Designing a small binder for an ankyrin repeat protein

The target is an ankyrin repeat domain-containing protein from Gammaproteobacteria, or possibly one domain of it. Its site spans several helices and the loops between them, and it faces a 91-residue minibinder.

Target sequence: MKKDKVKVTEEVLSDEKIKRFLDYRPYDQSSVDHHILLTAYRGLNESDFEKFIGFFQAENLDISAANKNGKTLLELAQQHNASEAYVNILQQAGS

Starting binder: SEEERRRYLEERARKYFEEIENFDEEQLRELLALLEEILEEEPVDEVPPPPNEDVRRVYRNIILEEHVKLSPEEFKEFIEILMEMIRRRLQ

Folding the sequences together gives this model.
């Protein structure tokens, strides 16, 4: 894998851009908190995701929000070792 | 006009399609799956691990720049156009 220069040009996301993920809305308008979390999980690196969770909870959004099948983001992400840092963030915030 | 709107959305989609010029097939399929999930309203019982960093950056920028600027209908059409461009490259 080519890793050189990966961090040289990576843009540092401002708090404002991280907070924009809170404005995401699924088309069916159901499980909104879950889809906001899922979109951030997919779009933010680990450190930005940690900041995002702080903003998410400050807005009184539900970190344990389930999708229509009753699954939380934590439950879904726990299935993958590659998601370990995100899982730790979710577990600490949900405690 | 509607033709002008379509052309505008195509131009916006082309910007991202050019950014992914050097993506391999796995990265293209990963991005395509993320875009498909934006349009699908059914919950998933499994989420993949976080995407490849280059795929994540493109996805993130689509969310941050296009979802905010486009109406819901324009955003849907933009996503559909970009997905078609990717599918054609995969075939």
């Amino acid at each position: 894998m080519k890793k050189d220069k990966v961090k040289v040009t990576e843009e540092v996301l401002s708090d404002e851009k991280i907070k924009r993920f809170l404005d995401y809305r699924p088309y069916d308008q159901s499980s909104v908190d879950h889809h906001i979390l899922l979109t951030a999980y997919r779009g933010l690196n680990e450190s930005d995701f940690e900041k995002f969770i702080g903003f998410f909870q400050a807005e009184n959004l539900d970190i344990s929000a389930a999708n229509k099948n009753g699954k939380t983001l934590l439950e879904l992400a726990q299935q993958h070792n590659a998601s370990e840092a995100y899982v730790n963030i979710l577990q600490q915030a949900g405690s | 006009s509607e033709e002008e709107r379509r052309r505008y959305l195509e131009e916006r989609a082309r910007k991202y399609f050019e950014e992914i010029e050097n993506f391999d097939e796995e990265q293209l399929r990963e991005l395509l799956a993320l875009l498909e999930e934006i349009l699908e309203e059914e919950p998933v019982d499994e989420v993949p691990p976080p995407p490849n960093e280059d795929v994540r950056r493109v996805y993130r920028n689509i969310i941050l720049e296009e979802h905010v600027k486009l109406s819901p209908e324009e955003f849907k059409e933009f996503i559909e156009i970009l997905m078609e461009m990717i599918r054609r490259r995969l075939q």

Structures and outcomes here are all computed, and no affinity is measured. Every change is to the binder, and the residues it is said to contact are the target's. Each mutant is made from the running best, initially the starting binder, and compared with it.

1. Is the binder predicted to bind better or worse after P49I+P50R+R56D? In its loop, P49 touches target H80 and P50 touches Y41, S83 and Y86, while R56 in helix 3 meets G43, L44 and N45. Far worse, by prediction. The model cannot place this mutant with confidence, so no new contacts can be read. Losing two rigid prolines and reversing a charge could each contribute.

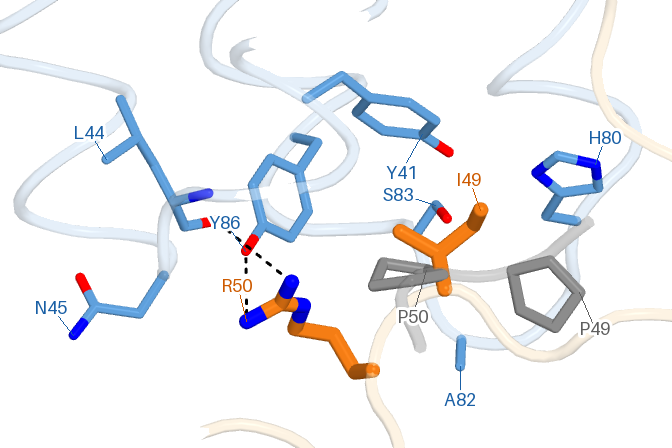
P50R and P49I near target Y41, H80, S83 and Y86, with old side chains gray, new ones orange and target residues blue. Throughout, dashed lines are the polar contacts of just the one model drawn; the text goes by what most predictions agree on, which may be fewer bonds.

2. Should we expect L39M+I63A+E65L to leave binding intact, or change it? L39 grazes target Y27, I63 lies against F21, Y24 and T39, and E65 forms a salt bridge with R20. Change it, much for the worse, in the model. M39 has no lasting contact, L65 only brushes R20, and A63 keeps just Y24. Alanine may be too small for this largely aromatic patch.

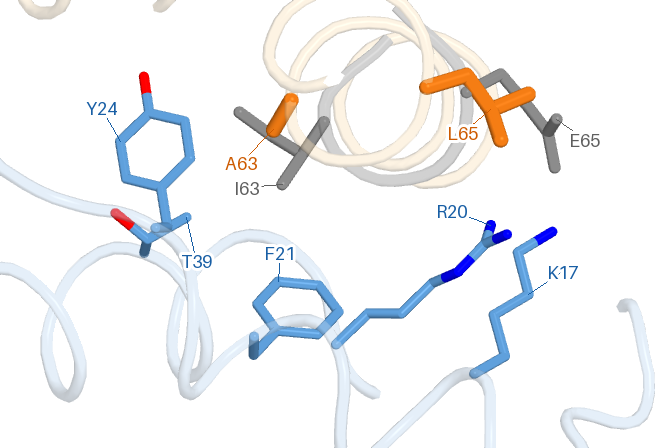
I63A and E65L beside target R20, F21, Y24 and T39.

3. Does R56K+Y59W+R60P disrupt the modelled association? All three positions lie in helix 3 and touch target G43. R56 also meets L44 and N45, Y59 meets T39 and R42, and R60 meets L13 and F21. Yes, predicted association is badly disrupted, and no reliable arrangement emerges. Proline, lacking a backbone NH, may distort the helix, though it is not tested alone.

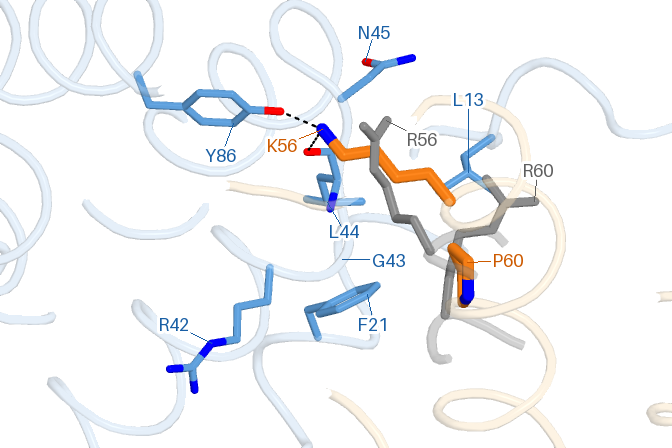
R56K and R60P near target L13, F21, G43, L44 and N45.

4. What would you expect P43Y+H67I to do to binding strength, if anything? Loop residue P43 rests on target N67, K68 and N69, and H67 in helix 3 rests on Y24. Probably weaken it greatly, says the prediction. I67 still reaches Y24, but Y43 retains only K68. A bulky ring may fit this polar target loop poorly.

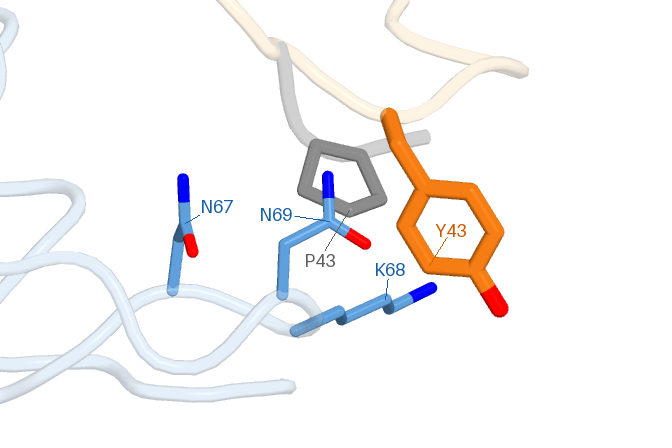
P43Y beside target N67, K68 and N69.

5. Would predicted binding be better or worse after L39Q+E53R+L64A? L39 skims target Y27, E53 sits near the like-charged E10, and L64 touches K17, R20 and F21, with a backbone hydrogen bond to R20. Worse, the model suggests. Q39 and R53 find no regular partner, and A64 keeps only the backbone bond. The lost side-chain packing is a plausible cost.

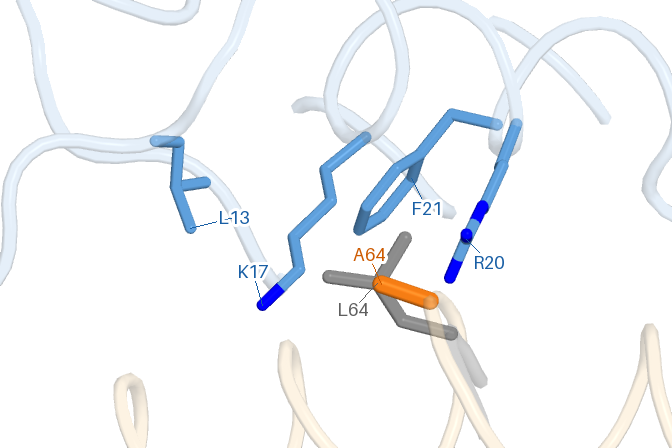
L64A beside target K17, R20 and F21.

6. Should we expect E40Y+P43D+P48G to alter binding? E40 has no regular partner, P43 lies along target N67, K68 and N69, and the backbone of P48 hydrogen-bonds to Y41. Yes, for the better, as computed. D43 still touches N67 and K68, adding hydrogen bonds to the backbone of K68 and, through its own backbone, to N69. Y40 stays unengaged and G48 makes only glancing contacts. A small polar residue at 43 seems to suit this loop, though credit cannot be divided. This mutant becomes the running best.

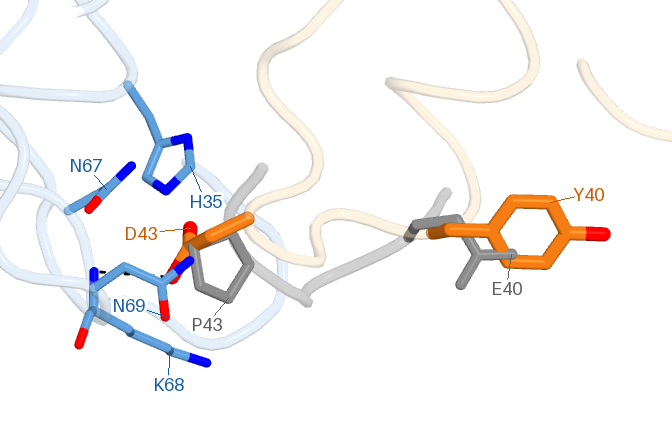
P43D and E40Y, with target H35, N67, K68 and N69.

7. Does R56Y+R60A disrupt the computed association? R56 touches target G43 and L44. R60 now forms a salt bridge with E11, leans on L13 and F21, and hydrogen-bonds to the backbone of G43. Yes, predicted association suffers. The binder shifts, with Y56 meeting R42 and A60 keeping only F21. Alanine supplies neither arginine's reach nor its polar tip, which may explain part of the loss.

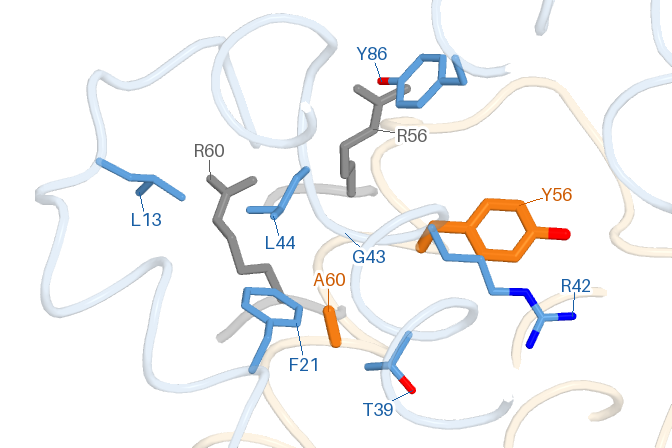
R60A and R56Y near target L13, F21, R42, G43 and L44.

8. What might R56I+E65T do to predicted binding strength? R56 lies against target G43 and L44, and E65 pairs with R20. Weaken it sharply, in the prediction. I56 keeps both neighbours, while T65 loses the salt bridge. Both new residues branch close to the backbone and may strain helix 3, so the broken bridge need not be the cause.

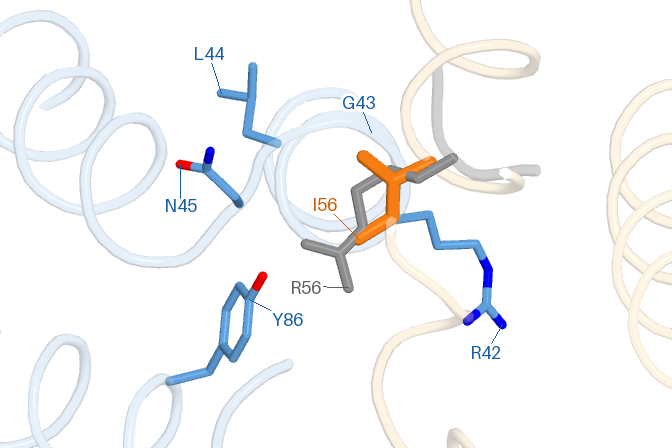
R56I beside target G43, L44 and N45.

9. Would the binder be expected to bind better or worse after E41F+R60I? Loop residue E41 touches target P26 and Y27 and hydrogen-bonds to the backbones of Y27 and D28, despite sharing D28's charge. R60 engages E11, L13, F21 and G43. Much worse, the model indicates. F41 moves toward S30, H34, H35 and L38, keeping a bond to D28 through its backbone, and I60 retains only L13 and F21. The new nonpolar contacts apparently cannot replace the lost polar ones.

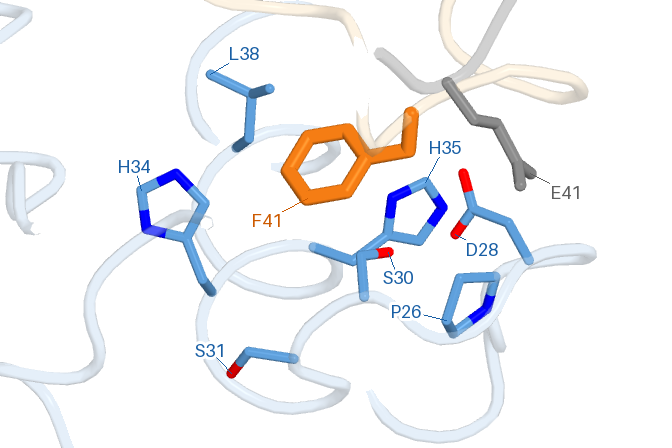
E41F among target P26, D28, S30, H34, H35 and L38.

10. Should we expect E53Y+I63H+E73Q to leave binding intact? E53 is near target E10, I63 touches F21, Y24 and T39, and E73 brushes Y27. No, predicted binding falls steeply. Y53 rests on E10, Q73 has no lasting contact, and H63 keeps all three neighbours. The contacts explain little, though polar histidine may sit less comfortably there than isoleucine.

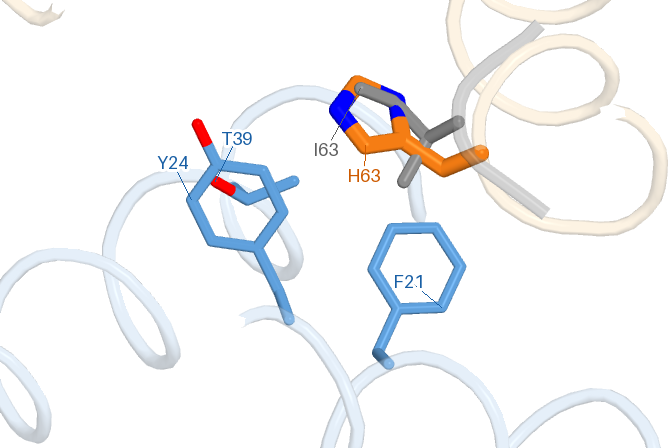
I63H beside target F21, Y24 and T39.

11. Does E65K+E73I disrupt the modelled association? E65 has its salt bridge to target R20, and E73 just reaches Y27. No, predicted association is about the same, and the running best stays. Neither new residue holds a contact, while binder F75 now touches Y27. The bridge looks dispensable, which points to other causes for the earlier losses involving position 65.

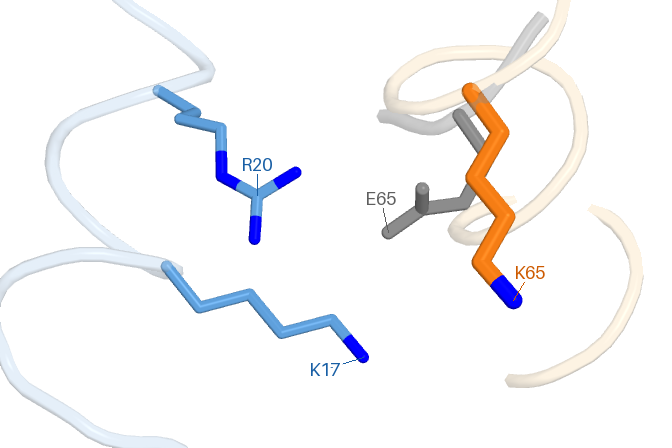
E65K near target K17 and R20.

12. What would you expect of E46K+Y59E+L64Y? E46 grazes target H80, Y59 lies over R42 and G43, and L64 meets K17, R20 and F21. Far weaker binding is predicted. The binder shifts, K46 disengages, and E59 only skims T39, R42 and G43. Y64 keeps leucine's contacts and adds L13. Losing the ring at 59 or crowding position 64 could be responsible.

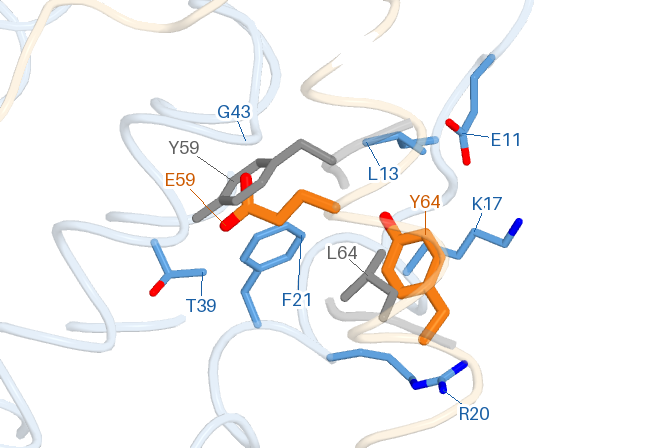
L64Y and Y59E near target L13, K17, R20, F21, T39 and G43.

13. Would computed binding be better or worse after E53T+H67Q? E53 lies near target E10, while H67 touches Y24 and hydrogen-bonds to the backbone of R25. Worse, by prediction. T53 has no regular partner, and Q67 keeps Y24 but loses the bond. Histidine's ring may fit here better than glutamine does, and removing the like charge at 53 does not compensate.

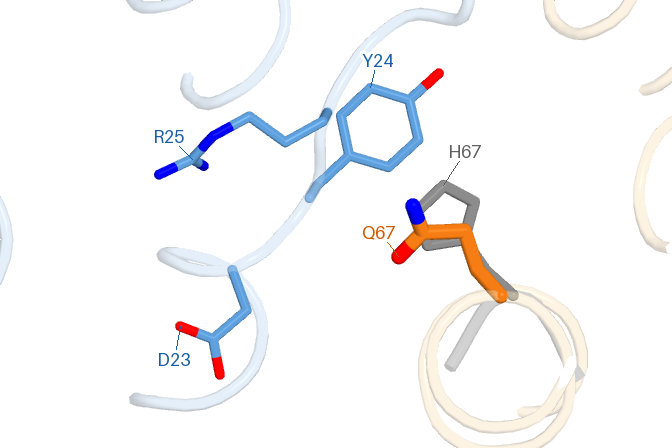
H67Q beside target Y24 and R25.

14. Should we expect E37V+R60A+K76Y to change binding? E37 in helix 2 forms a salt bridge with target R42, R60 engages E11, L13, F21 and G43, and K76 has no consistent contact. Yes, for the worse, as modelled. V37 touches R42 without a charge to pair with it, A60 touches only G43, and Y76 gains Y27. That gain seems insufficient to offset two lost salt bridges and R60's packing.

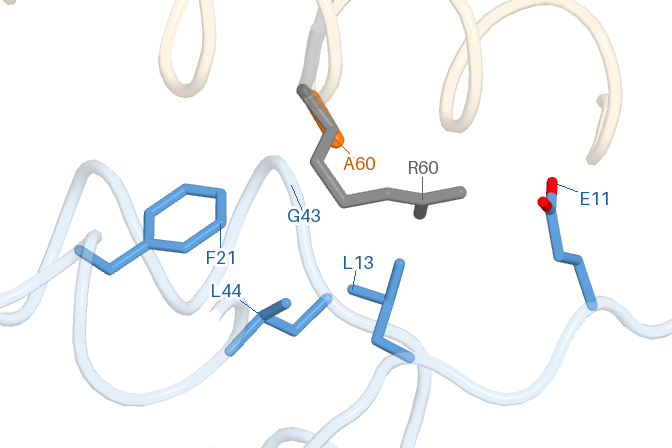
R60A near target E11, L13, F21 and G43.

15. Does E53K+L64Q disrupt the computed association? E53 faces the like charge of target E10, and L64 lies against K17, R20 and F21. No, predicted association is promoted. K53 touches T9 and E10, and binder R56 gains a salt bridge with E10. Q64 keeps R20 and F21 and hydrogen-bonds to the backbone of K17. Relieved repulsion may help, but other replacements of E53 appear in losing mutants, so neither change can claim the gain. This mutant becomes the running best.

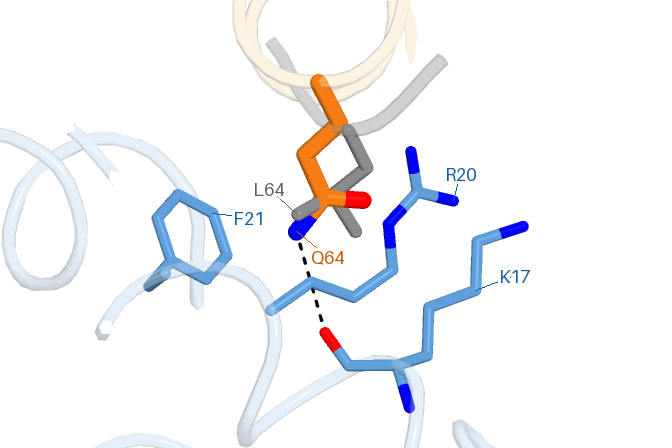
L64Q beside target K17, R20 and F21.

16. What might L34I+E37R+F75Y do to predicted binding strength? L34 touches target R42, E37 forms a salt bridge with it, and F75 rests on Y27. Weaken it greatly, according to the model. All three keep their neighbours, but R37 puts a positive charge against R42. Turning attraction into repulsion is the likeliest explanation.

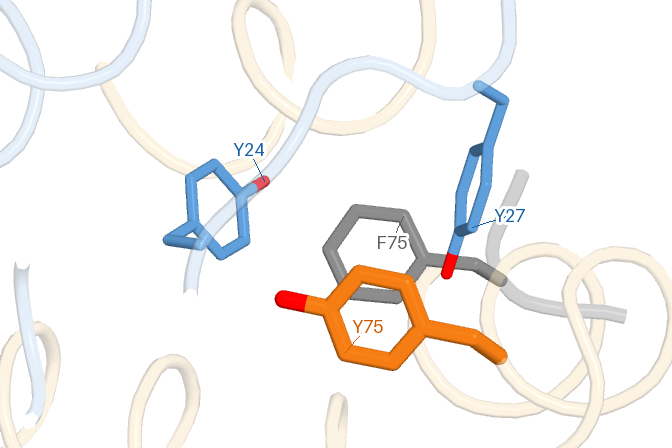
F75Y near target Y24 and Y27.

17. Is the binder predicted to bind better or worse after D43V+E46L? D43 touches target N67 and K68 and hydrogen-bonds with H35, K68 and N69, while the backbone of E46 bonds to H80. Worse, the prediction says. V43 loses its hold entirely, and L46 only brushes R42 and H80. As with tyrosine earlier, position 43 seems poorly served by a more hydrophobic side chain.

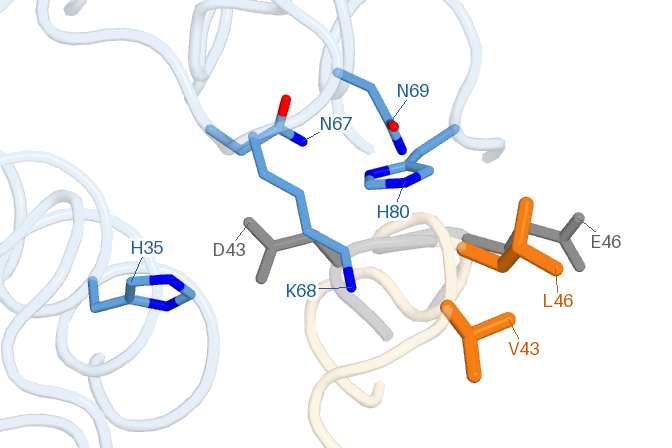
E46L and D43V near target H35, N67, K68, N69 and H80.

18. Should we expect V44N+Q64I to leave binding intact, or change it? V44 grazes target L76, while Q64 touches R20 and F21 and hydrogen-bonds with K17 and R20. Change it, for the better, as computed. N44 just reaches R42. I64 nestles against L13, K17, R20 and F21, keeping its backbone bond to R20, and binder E41 gains bonds to the backbones of Y27 and D28. Isoleucine may fill the patch without tyrosine's bulk, though N44 could contribute. This mutant becomes the running best.

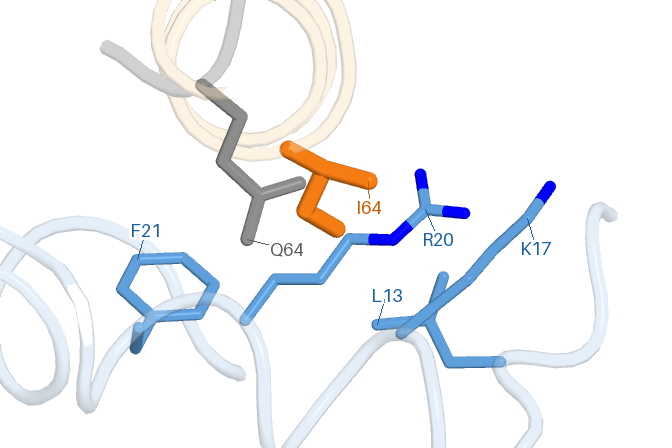
Q64I among target L13, K17, R20 and F21.

19. Does V47N+R60Q disrupt the modelled association? V47 touches target R42 and bonds to it through its backbone, and R60 lies across L13, F21, G43 and L44. Yes, predicted association weakens. N47 still touches R42, but its backbone bond moves to H80. Q60 keeps L13 and F21 and bonds to the backbone of G43, losing L44. Arginine's length or charge may be missed, as may valine's effect on the loop's shape.

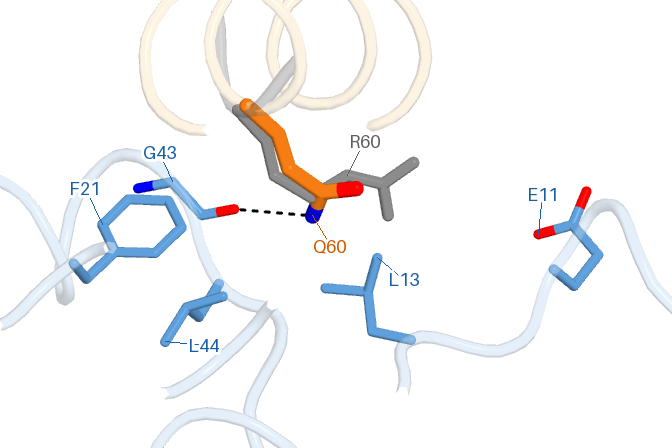
R60Q near target L13, F21, G43 and L44.

The overall best is mutant 18, which carries E40Y+P43D+V44N+P48G+E53K+L64I relative to the start. It is predicted to bind far better than the starting binder, with a confidently modelled interface.

Final binder: SEEERRRYLEERARKYFEEIENFDEEQLRELLALLEEILYEEDNDEVGPPPNKDVRRVYRNIIIEEHVKLSPEEFKEFIEILMEMIRRRLQ

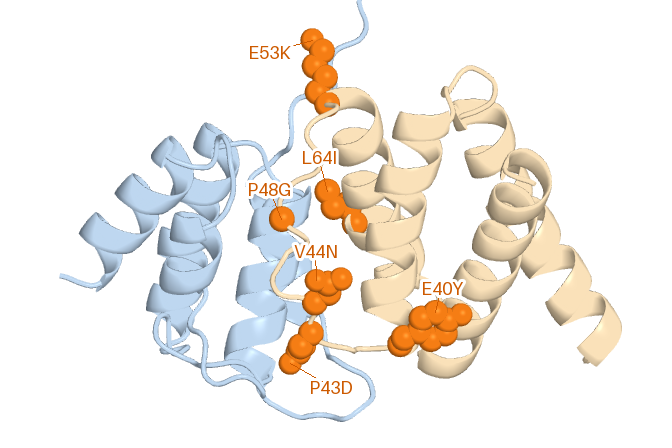
The final complex, with the target pale blue, the binder pale orange and side chains that differ from the start as orange spheres.

What does this target want from a binder? Every mutant combines changes, so each preference is an inference. Along binder helix 3, the predictions favor isoleucine at 63 and 64, covering target L13, F21, Y24 and neighbouring K17 and R20. They favor arginine at 56 and 60 around target G43, tyrosine at 59 over R42, and histidine at 67 against Y24. Every mutant replacing R56 or R60 is predicted to bind worse.

Elsewhere, the predictions favor polar partners: an acid at binder 37 for target R42, glutamate at 41 for the backbone of Y27 and D28, and aspartate at 43 for H35 and the N67 to N69 loop. Lysine at 53, near target E10, is compatible with a predicted gain, and positions 65 and 73 tolerate at least some change. The predictions disfavor a positive charge facing target R42, hydrophobic replacements at binder 41 or 43, alanine at 60, 63 or 64, and proline within helix 3.